User: The target is a PIN domain-containing protein from Leptospiraceae, possibly just one domain of it, and the binder is a 78-residue minibinder.

Target sequence: MIYYIETSIILSIILGDHFNDKAVKIWNAPSEKVSSILTLIEATIVLRRFFKNNKKNLPTQWLSKHEKLLKELLSECSLMKIDESIQSIIELKKDIADCRSLDGIHIATAIFLKDVMHSSNFAFHSFDTRVNEVAAKFGLRPNIA

Starting binder sequence: MRRWRYQTFAFFFKQLMRKYRRRYPNLYRLYLRLVREGRLSREERREVRELLREIAEDAGEEIRRPVEYMLRDRDFWE

The two are predicted to dock like this:
């Protein structure tokens, strides 16, 4: 079972938001976890912006600890690169334009993986409603056991 | 990590070996070196490339499709 992990799942685990219990359940399910290098980029920027905006209320080591946790979690994932295979899918699948550019990269990467590994069971996990609405058009759905 | 651009190739290599290691024992041996050592030598990468090309010529689409994407991966072969 292959799980594509969209950035919102990782951030829920790291920051402990209201989806945290669900994110941990998804993460602990037996799966081959994949994502995009975009996930590392997005999560890094979010953590650094959060620290910058809340510095006076956060421990000095907050950022280094959270970046370390991010890297530890993503070490359990295979992070797909963004190359011409992803661009080709975006050009072919015009409905990807129904979401924002960064969301489109996640969806195109998941389409690429599902297409190449068509004999494998595949789930797409995100807490972003807009991402899930567009992903569903391509048969990309969560799998909650 | 510092070789994150290899992860696409490594993912397809892993999936191929999980299902077909008994059919391709020489390729599996090189996969185990990659896992153990984190990299392959230039000569070992050439051997992997030759083995993948042979597979792409003979295999059905289930095997050929990921193998063809692996063969086009510029980052691994440099």
């Amino acid at each position: 079972m292959i799980y594509y992990i969209e950035t919102s799942i990782i951030l829920s685990i790291i920051l402990g938001d209201h989806f945290n219990d669900k994110a941990v359940k998804i993460w602990n399910a037996p799966s081959e976890k994949v994502s995009s290098i975009l996930t590392l980029i997005e999560a890094t920027i979010v953590l650094r912006r959060f620290f910058k905006n809340n510095k006076k209320n956060l421990p000095t080591q907050w950022l280094s600890k959270h970046e370390k946790l991010l890297k530890e979690l993503l070490s359990e994932c295979s992070l797909m690169k963004i190359d011409e295979s992803i661009q080709s899918i975006i050009e072919l699948k015009k409905d990807i334009a129904d979401c924002r550019s960064l969301d489109g990269i996640h969806i195109a990467t998941a389409i690429f993986l599902k297409d190449v590994m068509h004999s494998s069971n595949f789930a797409f996990h995100s807490f972003d409603t807009r991402v899930n609405e567009v992903a569903a058009k391509f048969g990309l759905r969560p799998n909650i056991a | 990590m510092r070789r994150w651009r290899y992860q696409t190739f490594a993912f397809f290599f892993k999936q191929l070996m999980r299902k077909y290691r008994r059919r391709y024992p020489n390729l599996y041996r090189l996969y185990l070196r990659l896992v153990r050592e984190g990299r392959l030598s230039r000569e070992e990468r050439r051997e992997v490339r030759e083995l993948l090309r042979e597979i792409a010529e003979d295999a059905g689409e289930e095997i050929r499709r990921p193998v063809e994407y692996m063969l086009r991966d510029r980052d691994f072969w440099e």

What does the site look like?

Advisor: The target offers hydrophobic side chains from its strands (Val34, Leu79, Met80) and from its helices and an adjoining loop (Ile37, Phe112, Leu113, Val116, Met117), with charged Glu32, Lys81 and Asp115 alongside. The binder meets them mainly through helices 1 and 4 and a following loop. All structures and outcomes here are computed predictions, with no laboratory measurement behind them. Each variant is compared with the parent, the best binder so far.

User: Binder Gln7 packs on target Leu79 and hydrogen-bonds to its backbone, while Phe12 touches target Phe112, Leu113, Val116 and Met117. Binder Arg74 and Asp75 pair with target Glu84 and Lys81, respectively. What do p.Gln7Phe, p.Phe12Tyr, p.Arg74Gln and p.Asp75His do?

Advisor: Together they are predicted to diminish binding sharply, leaving no reliable pose. Phenylalanine cannot make glutamine's hydrogen bond, tyrosine brings a hydroxyl to a greasy patch, and two charges disappear. Any of these could contribute.

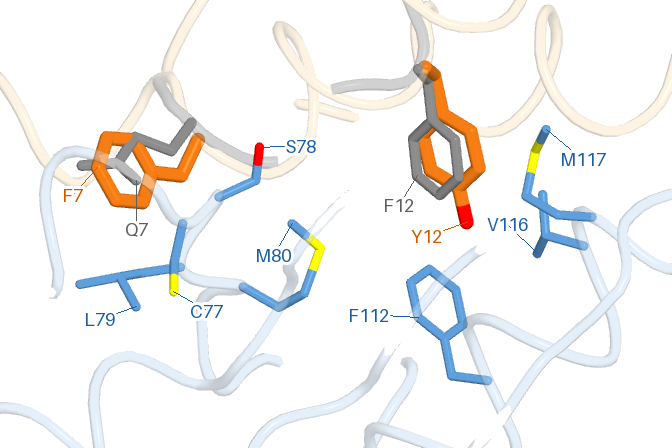
Binder mutations p.Gln7Phe and p.Phe12Tyr overlaid on the parent's pose near target Leu79, Phe112 and Val116, with old side chains gray, new ones orange and target residues blue. Here and below, any dashes link polar atoms that lie close in one sampled model; the text goes by what most predictions agree on, which may be fewer bonds.

User: Binder Phe11 lies against target Val34, Ser78, Met80 and Leu113, and binder Arg65 touches target Val116 and hydrogen-bonds to the Asp115 backbone. What about p.Phe11Val with p.Arg65Phe?

Advisor: Predicted binding falls steeply, and the binder cannot be placed with confidence. Valine probably covers too little of the ring's patch, and phenylalanine cannot replace arginine's hydrogen bond.

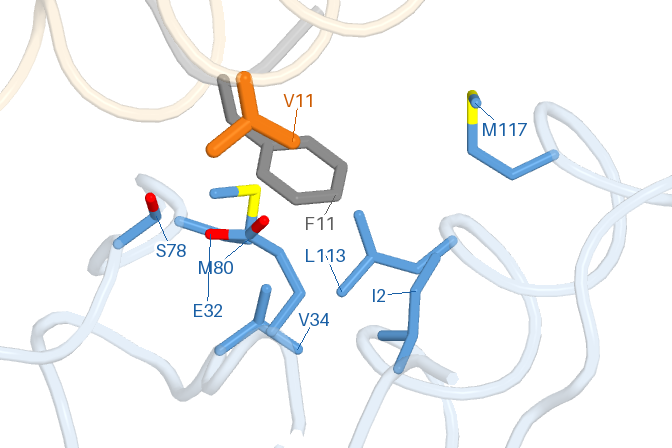
Mutation p.Phe11Val overlaid on the parent's pose, with target Val34, Met80 and Leu113.

User: What happens with p.Trp4Tyr and p.Arg29Glu? Binder Trp4 rests on target Ile37, and Arg29 has no lasting target contact.

Advisor: The pair is predicted to boost binding and becomes the parent. Binder Tyr4 reaches target Ile37, Leu40 and Leu79, and binder Lys19 gains a hydrogen bond to target Ser119. The smaller ring may fit better, though Glu29, still without a partner, could help indirectly.

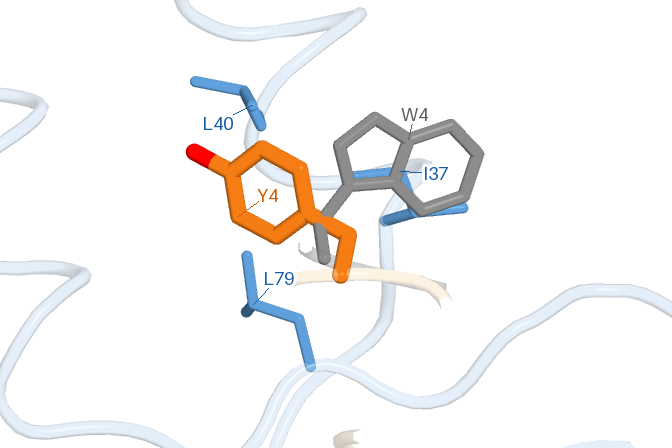
Mutation p.Trp4Tyr with target Ile37, Leu40 and Leu79.

User: Besides those Tyr4 contacts, binder Arg18 pairs with target Glu32, Arg65 bonds to the target's Asp115 backbone, and binder Tyr69 packs on target Phe112 and hydrogen-bonds to Asp83. How do p.Tyr4Phe, p.Arg18Glu, p.Arg65Glu and p.Tyr69Glu fare?

Advisor: They are predicted to diminish binding greatly, with no trustworthy pose. Three glutamates replace residues that engaged acidic target positions, so repulsion is plausible. The effect of losing Tyr4's hydroxyl cannot be separated out.

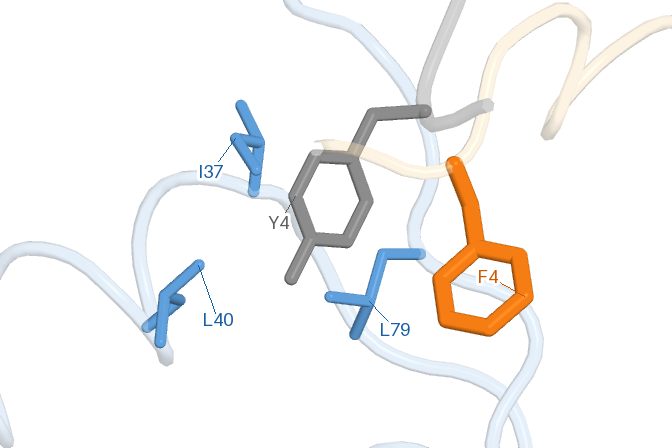
Mutation p.Tyr4Phe overlaid on the parent's pose, with target Ile37, Leu40 and Leu79.

User: Consider p.Gln15His, p.Leu51Tyr and p.Arg65Lys. Binder Gln15 touches target Met117, Leu51 makes no steady contact, and Arg65 has its backbone bond to target Asp115.

Advisor: This set is predicted to boost binding, and all three carry forward. Binder His15 keeps target Met117 and adds packing and a hydrogen bond with Glu32, while binder Lys65 forms a salt bridge with target Asp115. Tyr51 has no partner. Binder Phe11 gains target Met117, although binder Lys14 loses its packing on Glu32 and Lys19 its hydrogen bond. The new polar pairings may outweigh those losses.

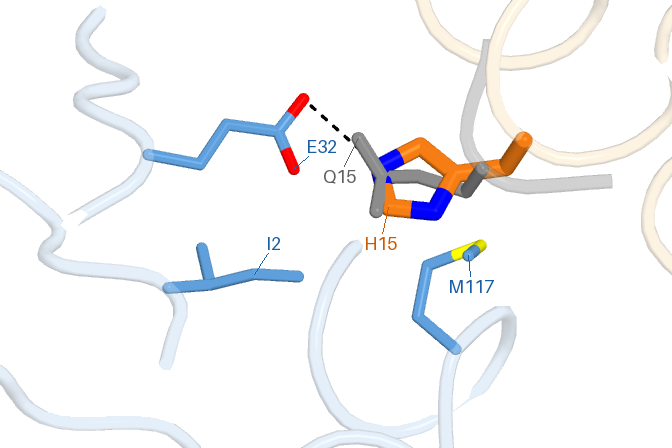
Mutation p.Gln15His with target Ile2, Glu32 and Met117.

User: Binder Glu62 packs against and hydrogen-bonds to target Ser119. What if p.Glu62Asp joins p.Tyr4Arg, p.Lys65Phe and p.Tyr69Phe, whose old residues hold the target's Ile37 patch, Asp115, and Asp83 with Phe112?

Advisor: A large drop in binding is predicted, and no dependable pose emerges. Arginine likely suits the hydrophobic patch poorly, both phenylalanines give up polar bonds, and aspartate has less reach.

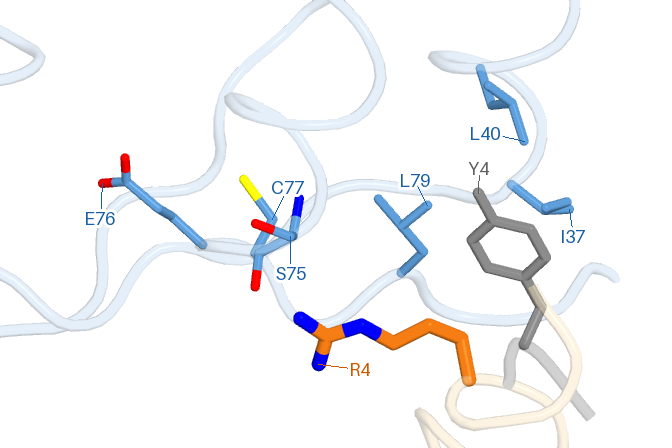
Mutation p.Tyr4Arg overlaid on the parent's pose, with target Ile37, Leu40 and Leu79.

User: And p.Gln7Met, p.Phe11Ile, p.Lys14Phe and p.Glu62Lys? Gln7 holds target Leu79, Phe11 covers the target's Met80 patch, Lys14 pairs with target Glu32, and Glu62 bonds to target Ser119.

Advisor: These are predicted to diminish binding severely, and the placement becomes uncertain. Losing a backbone hydrogen bond, an aromatic ring and a salt bridge at once may be too much, even before the charge reversal.

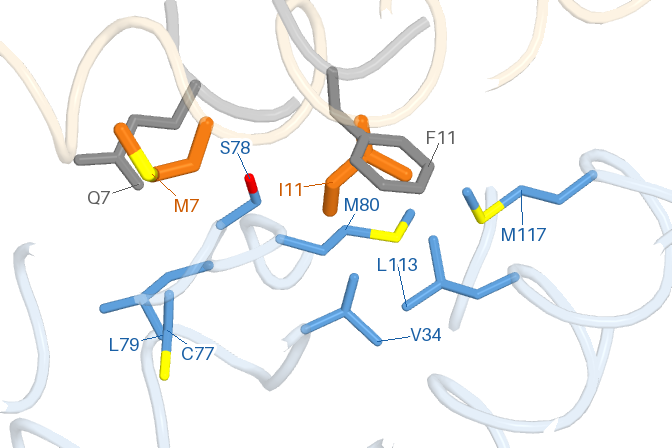
Mutations p.Phe11Ile and p.Gln7Met with target Val34, Leu79, Met80 and Leu113.

User: Binder Arg5, Lys19, Arg22 and Ala56 have no consistent target contacts. What comes of p.Arg5Ala, p.Lys19Val, p.Arg22Glu and p.Ala56Leu?

Advisor: They are predicted to boost binding, giving a new parent. Ala5 only grazes target Lys81 and the others have no partner, so contacts do not explain the gain. Lower positive charge or a steadier binder fold might.

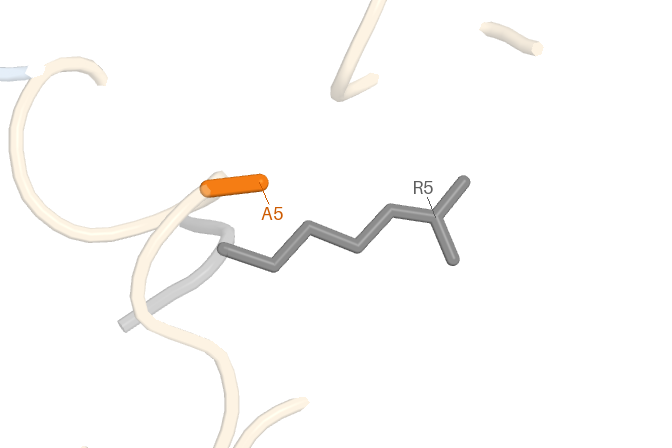
Mutation p.Arg5Ala, with no target residue close enough to be drawn.

User: What about p.Phe12Ile and p.Glu61Leu? Phe12 spans target Phe112, Leu113, Val116 and Met117, and Glu61 brushes target His118.

Advisor: The variant is predicted to diminish binding. Ile12 misses target Leu113, and Leu61 has no steady contact. Binder Phe11 and His15 trade packing on target Glu32 for Ile2, binder Glu62 gains target His118, and binder Lys65 slips off target Val116. Isoleucine may be too short to fill the patch, though the loop mutation could also matter.

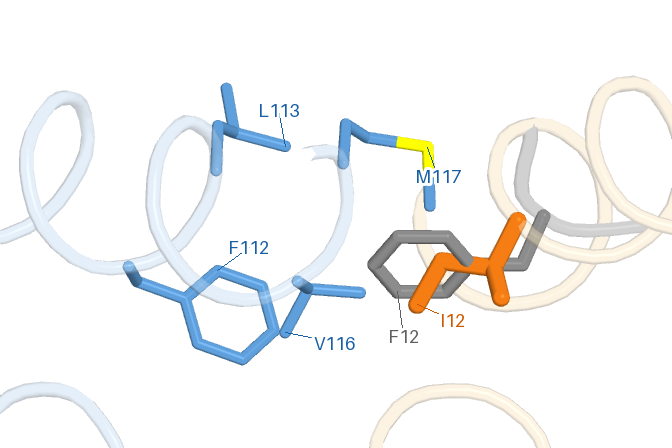
Mutation p.Phe12Ile with target Phe112, Leu113, Val116 and Met117.

User: Binder Arg18 and Asp73 form salt bridges with target Glu32 and Lys81, respectively, and Glu61 skims target His118. How do p.Arg18Val, p.Glu61Arg and p.Asp73Asn turn out?

Advisor: Binding is predicted to be much weaker, with no convincing pose. Neither valine nor asparagine carries a charge, so losing both bridges is a likely cause.

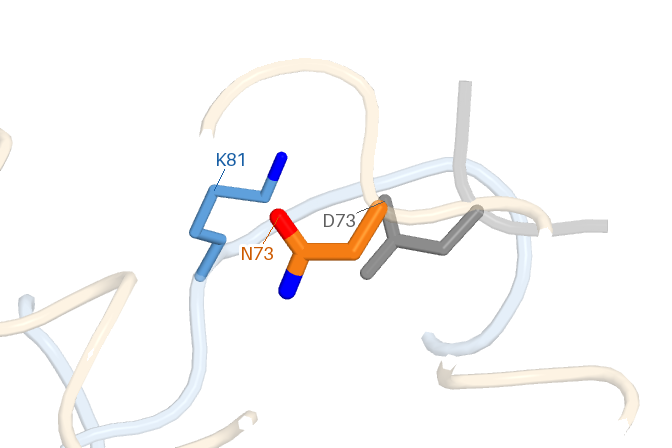
Mutation p.Asp73Asn with target Lys81.

User: Take p.Tyr4Trp, p.Ala5Asn, p.Phe11Tyr and p.Glu61Met. Tyr4 covers target Ile37, Leu40 and Leu79, and Phe11 covers target Glu32, Val34, Ser78, Met80, Leu113 and Met117. Ala5 and Glu61 lightly touch target Lys81 and His118.

Advisor: The combination is predicted to diminish binding. Trp4 keeps target Ile37 but exchanges Leu40 and Leu79 for Lys81. Tyr11 retains its neighbors and adds a hydrogen bond to target Glu32, while Asn5 and Met61 stay marginal. Poorer packing at position 4, or the cost of burying a hydroxyl at 11, may outweigh that bond.

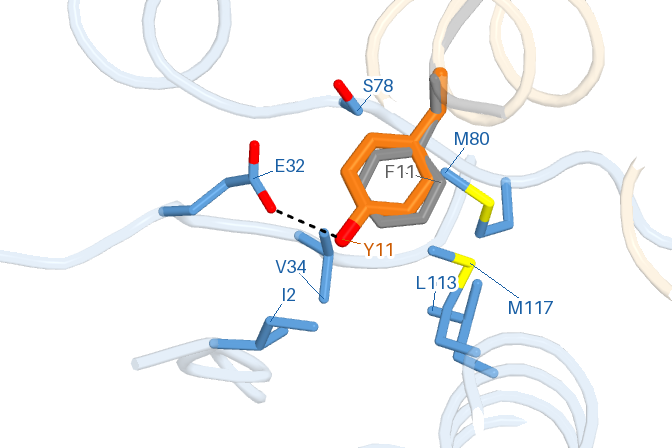
Mutation p.Phe11Tyr with target Glu32, Val34, Met80 and Leu113.

User: With Phe11 on that same patch, binder Lys14 and Arg18 paired with target Glu32, and binder Asp75 with target Lys81, what do p.Phe11Trp, p.Lys14Pro, p.Arg18His and p.Asp75Ser do?

Advisor: They are predicted to diminish binding heavily, and no pose is credible. Three salt-bridging residues go, proline probably disrupts helix 1, and tryptophan may crowd the patch.

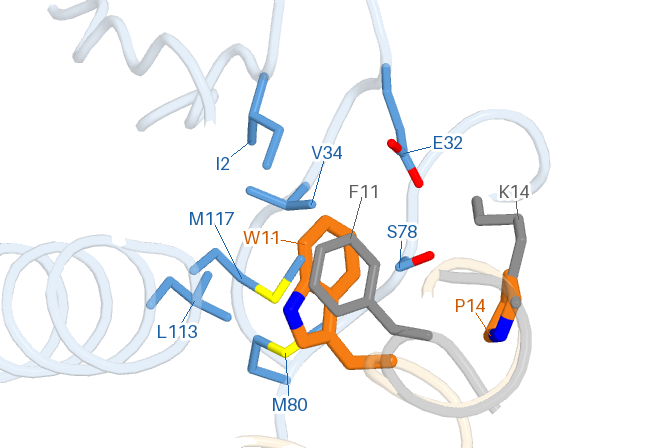
Mutations p.Phe11Trp and p.Lys14Pro overlaid on the parent's pose, with target Glu32, Val34 and Met80.

User: What of p.Phe11Ile, p.Phe12Tyr, p.Lys65Arg and p.Asp73Asn? The two rings share target Leu113 and Met117, Lys65 holds target Asp115 and Val116, and Asp73 pairs with target Lys81.

Advisor: The prediction is a major loss of binding, without a reliable pose. Arginine served at 65 in earlier parents, so the altered rings and neutralized aspartate are likelier causes.

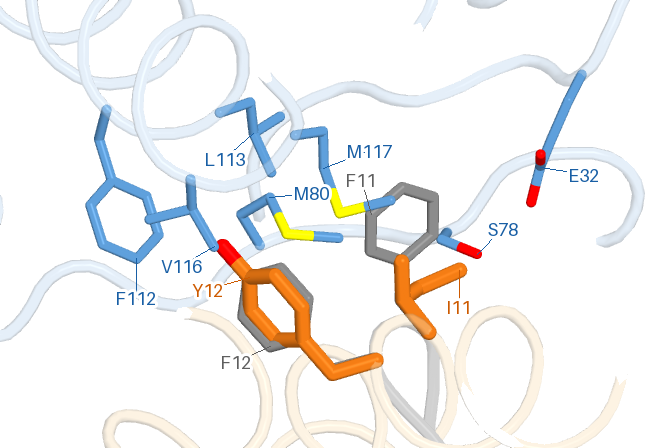
Mutations p.Phe11Ile and p.Phe12Tyr overlaid on the parent's pose, with target Met80, Phe112, Leu113 and Met117.

User: And p.Gln7Met, p.Phe12Met, p.Lys65His and p.Asp73Glu? The old residues engage target Leu79, the Phe112 patch, Asp115 and Lys81, in that order.

Advisor: This variant is predicted to diminish binding markedly and cannot be confidently positioned. Methionine offers neither glutamine's amide nor phenylalanine's flat face, and mostly neutral histidine probably pairs poorly with aspartate.

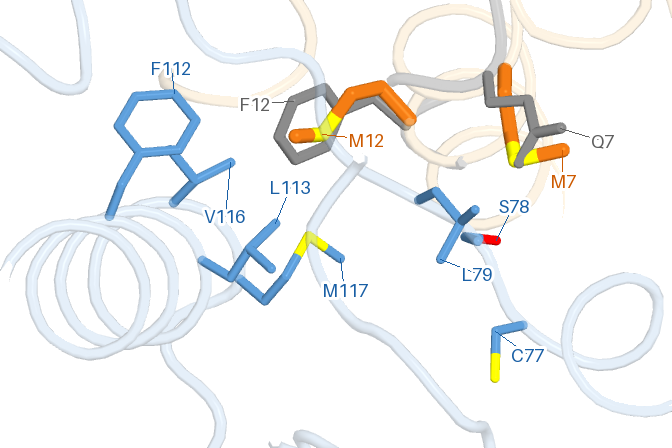
Mutations p.Phe12Met and p.Gln7Met with target Leu79, Phe112, Leu113 and Val116.

User: Binder Pro66 packs on target Val116, while Arg2, Ile63 and Trp77 lack steady target contacts. How do p.Arg2Leu, p.Ile63Val, p.Pro66Ala and p.Trp77Tyr fare?

Advisor: They are predicted to boost binding, and this becomes the parent. Ala66 only brushes target Val116, and the other three still have no partner. Binder Lys65 adds packing on target Asp115, while binder Phe11 and His15 stop packing on target Glu32. Alanine may let helix 4 settle better, but the contacts give no clear explanation.

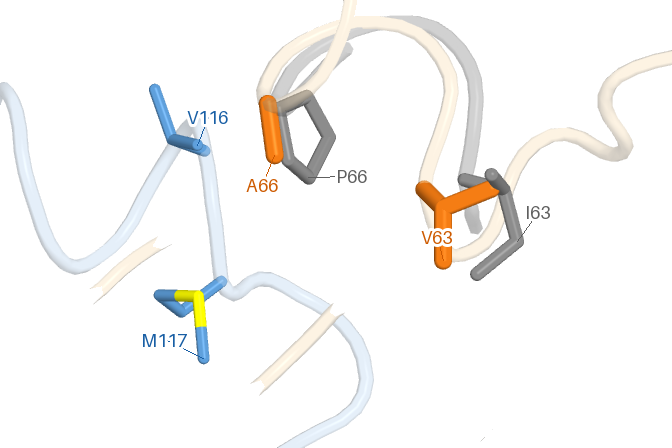
Mutations p.Pro66Ala and p.Ile63Val with target Val116 and Met117.

User: What about p.Met1Tyr, p.His15Val and p.Lys65His? Binder Met1 has no steady contact, His15 touches target Met117, and Lys65 packs on target Asp115 and Val116, forming a salt bridge with the former.

Advisor: Together they are predicted to diminish binding strongly. Tyr1 finds no partner, Val15 keeps target Met117, and binder Phe11 regains target Glu32. His65 touches target Val116 and His118 but loses Asp115, making that missing bridge the leading suspect.

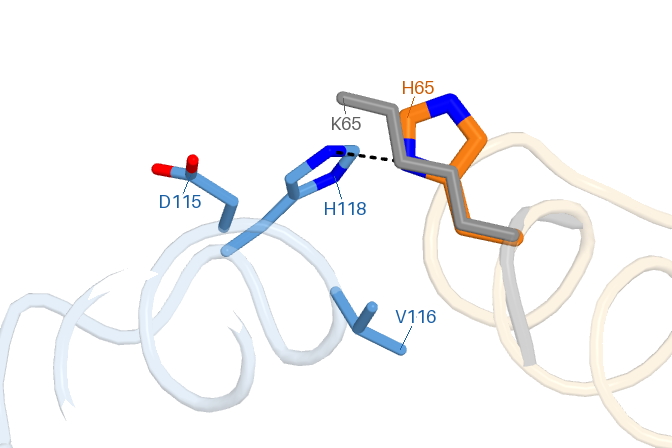
Mutation p.Lys65His with target Asp115, Val116 and His118.

User: Binder Ala5 grazes target Lys81, and Asp73 pairs with it. What happens with p.Ala5Arg and p.Asp73Glu?

Advisor: Weaker binding is predicted. Arg5 still only grazes target Lys81. Glu73 keeps the bridge but comes close to the like charge of target Asp83, and binder Asp75 loses its own bridge to Lys81. The longer acid may upset this cluster, though the restored arginine could contribute.

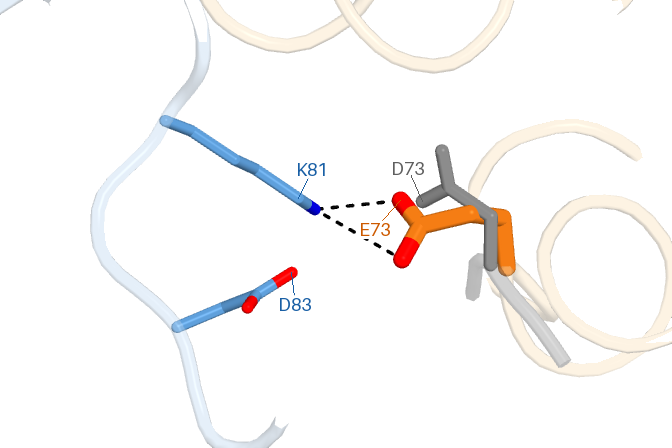
Mutation p.Asp73Glu with target Lys81 and Asp83.

User: How about p.Tyr4Trp, p.Arg18Glu, p.Ala66Tyr and p.Asp73Glu? Tyr4 covers target Ile37, Leu40 and Leu79, Ala66 skims target Val116, and Arg18 and Asp73 pair with target Glu32 and Lys81.

Advisor: The set is predicted to diminish binding substantially. Trp4 loses target Leu79, Glu18 has no partner, and Glu73 again holds target Lys81 while nearing Asp83. Binder Asp75 loses its bridge, and binder Lys65 its packing on target Asp115. Tyr66 packs on target Val116 and Met117, and binder Phe11 on Glu32, but that apparently cannot offset two lost bridges.

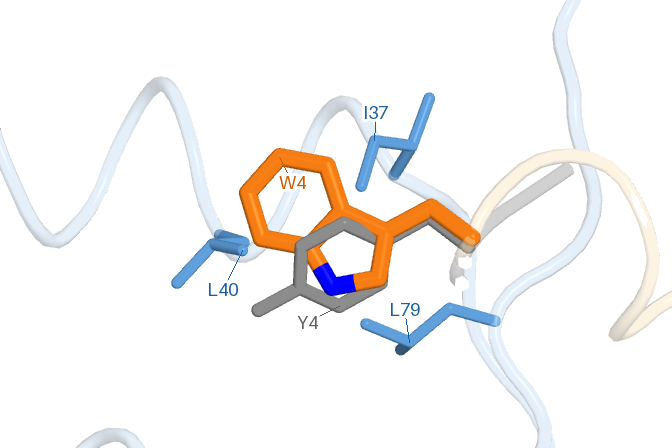
Mutation p.Tyr4Trp with target Ile37, Leu40 and Leu79.

User: Which design is best overall?

Advisor: The parent that gained p.Arg2Leu, p.Ile63Val, p.Pro66Ala and p.Trp77Tyr, which also keeps the three earlier sets of accepted mutations. It is predicted to bind far better than the start, with a confidently modelled interface.

Final binder sequence: MLRYAYQTFAFFFKHLMRVYRERYPNLYELYLRLVREGRLSREERREVREYLREILEDAGEEVRKAVEYMLRDRDFYE

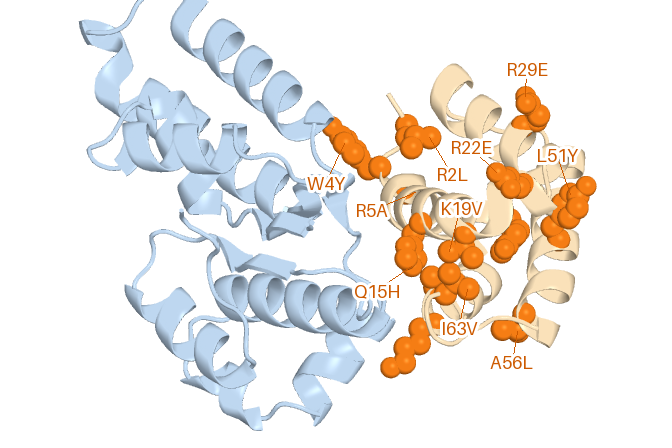
The whole final complex, with the target pale blue, the binder pale orange and side chains that differ from the start as orange spheres.

User: What does this target want from a binder?

Advisor: The predictions favor an aromatic center along helix 1: binder Tyr4 on target Ile37, Leu40 and Leu79, Phe11 on the target's Val34 and Met80 patch, and Phe12 on its Phe112 and Val116 patch. Binder Gln7 and Thr8 supply polar side chains for the target backbone at Leu79 and Lys81, and binder His15 rests on target Met117.

Around that center they favor matched charges: binder Lys14 and Arg18 for target Glu32, binder Lys65 for target Asp115, and short acids at binder 73 and 75 for target Lys81. Binder Tyr69 offers a ring to target Phe112 and a hydroxyl to Asp83.

They disfavor replacing either central phenylalanine, returning to tryptophan at 4, removing the positive charge at 18 or 65, lengthening Asp73, and putting proline in helix 1. Because the mutations all come in groups, each single-position preference remains an inference.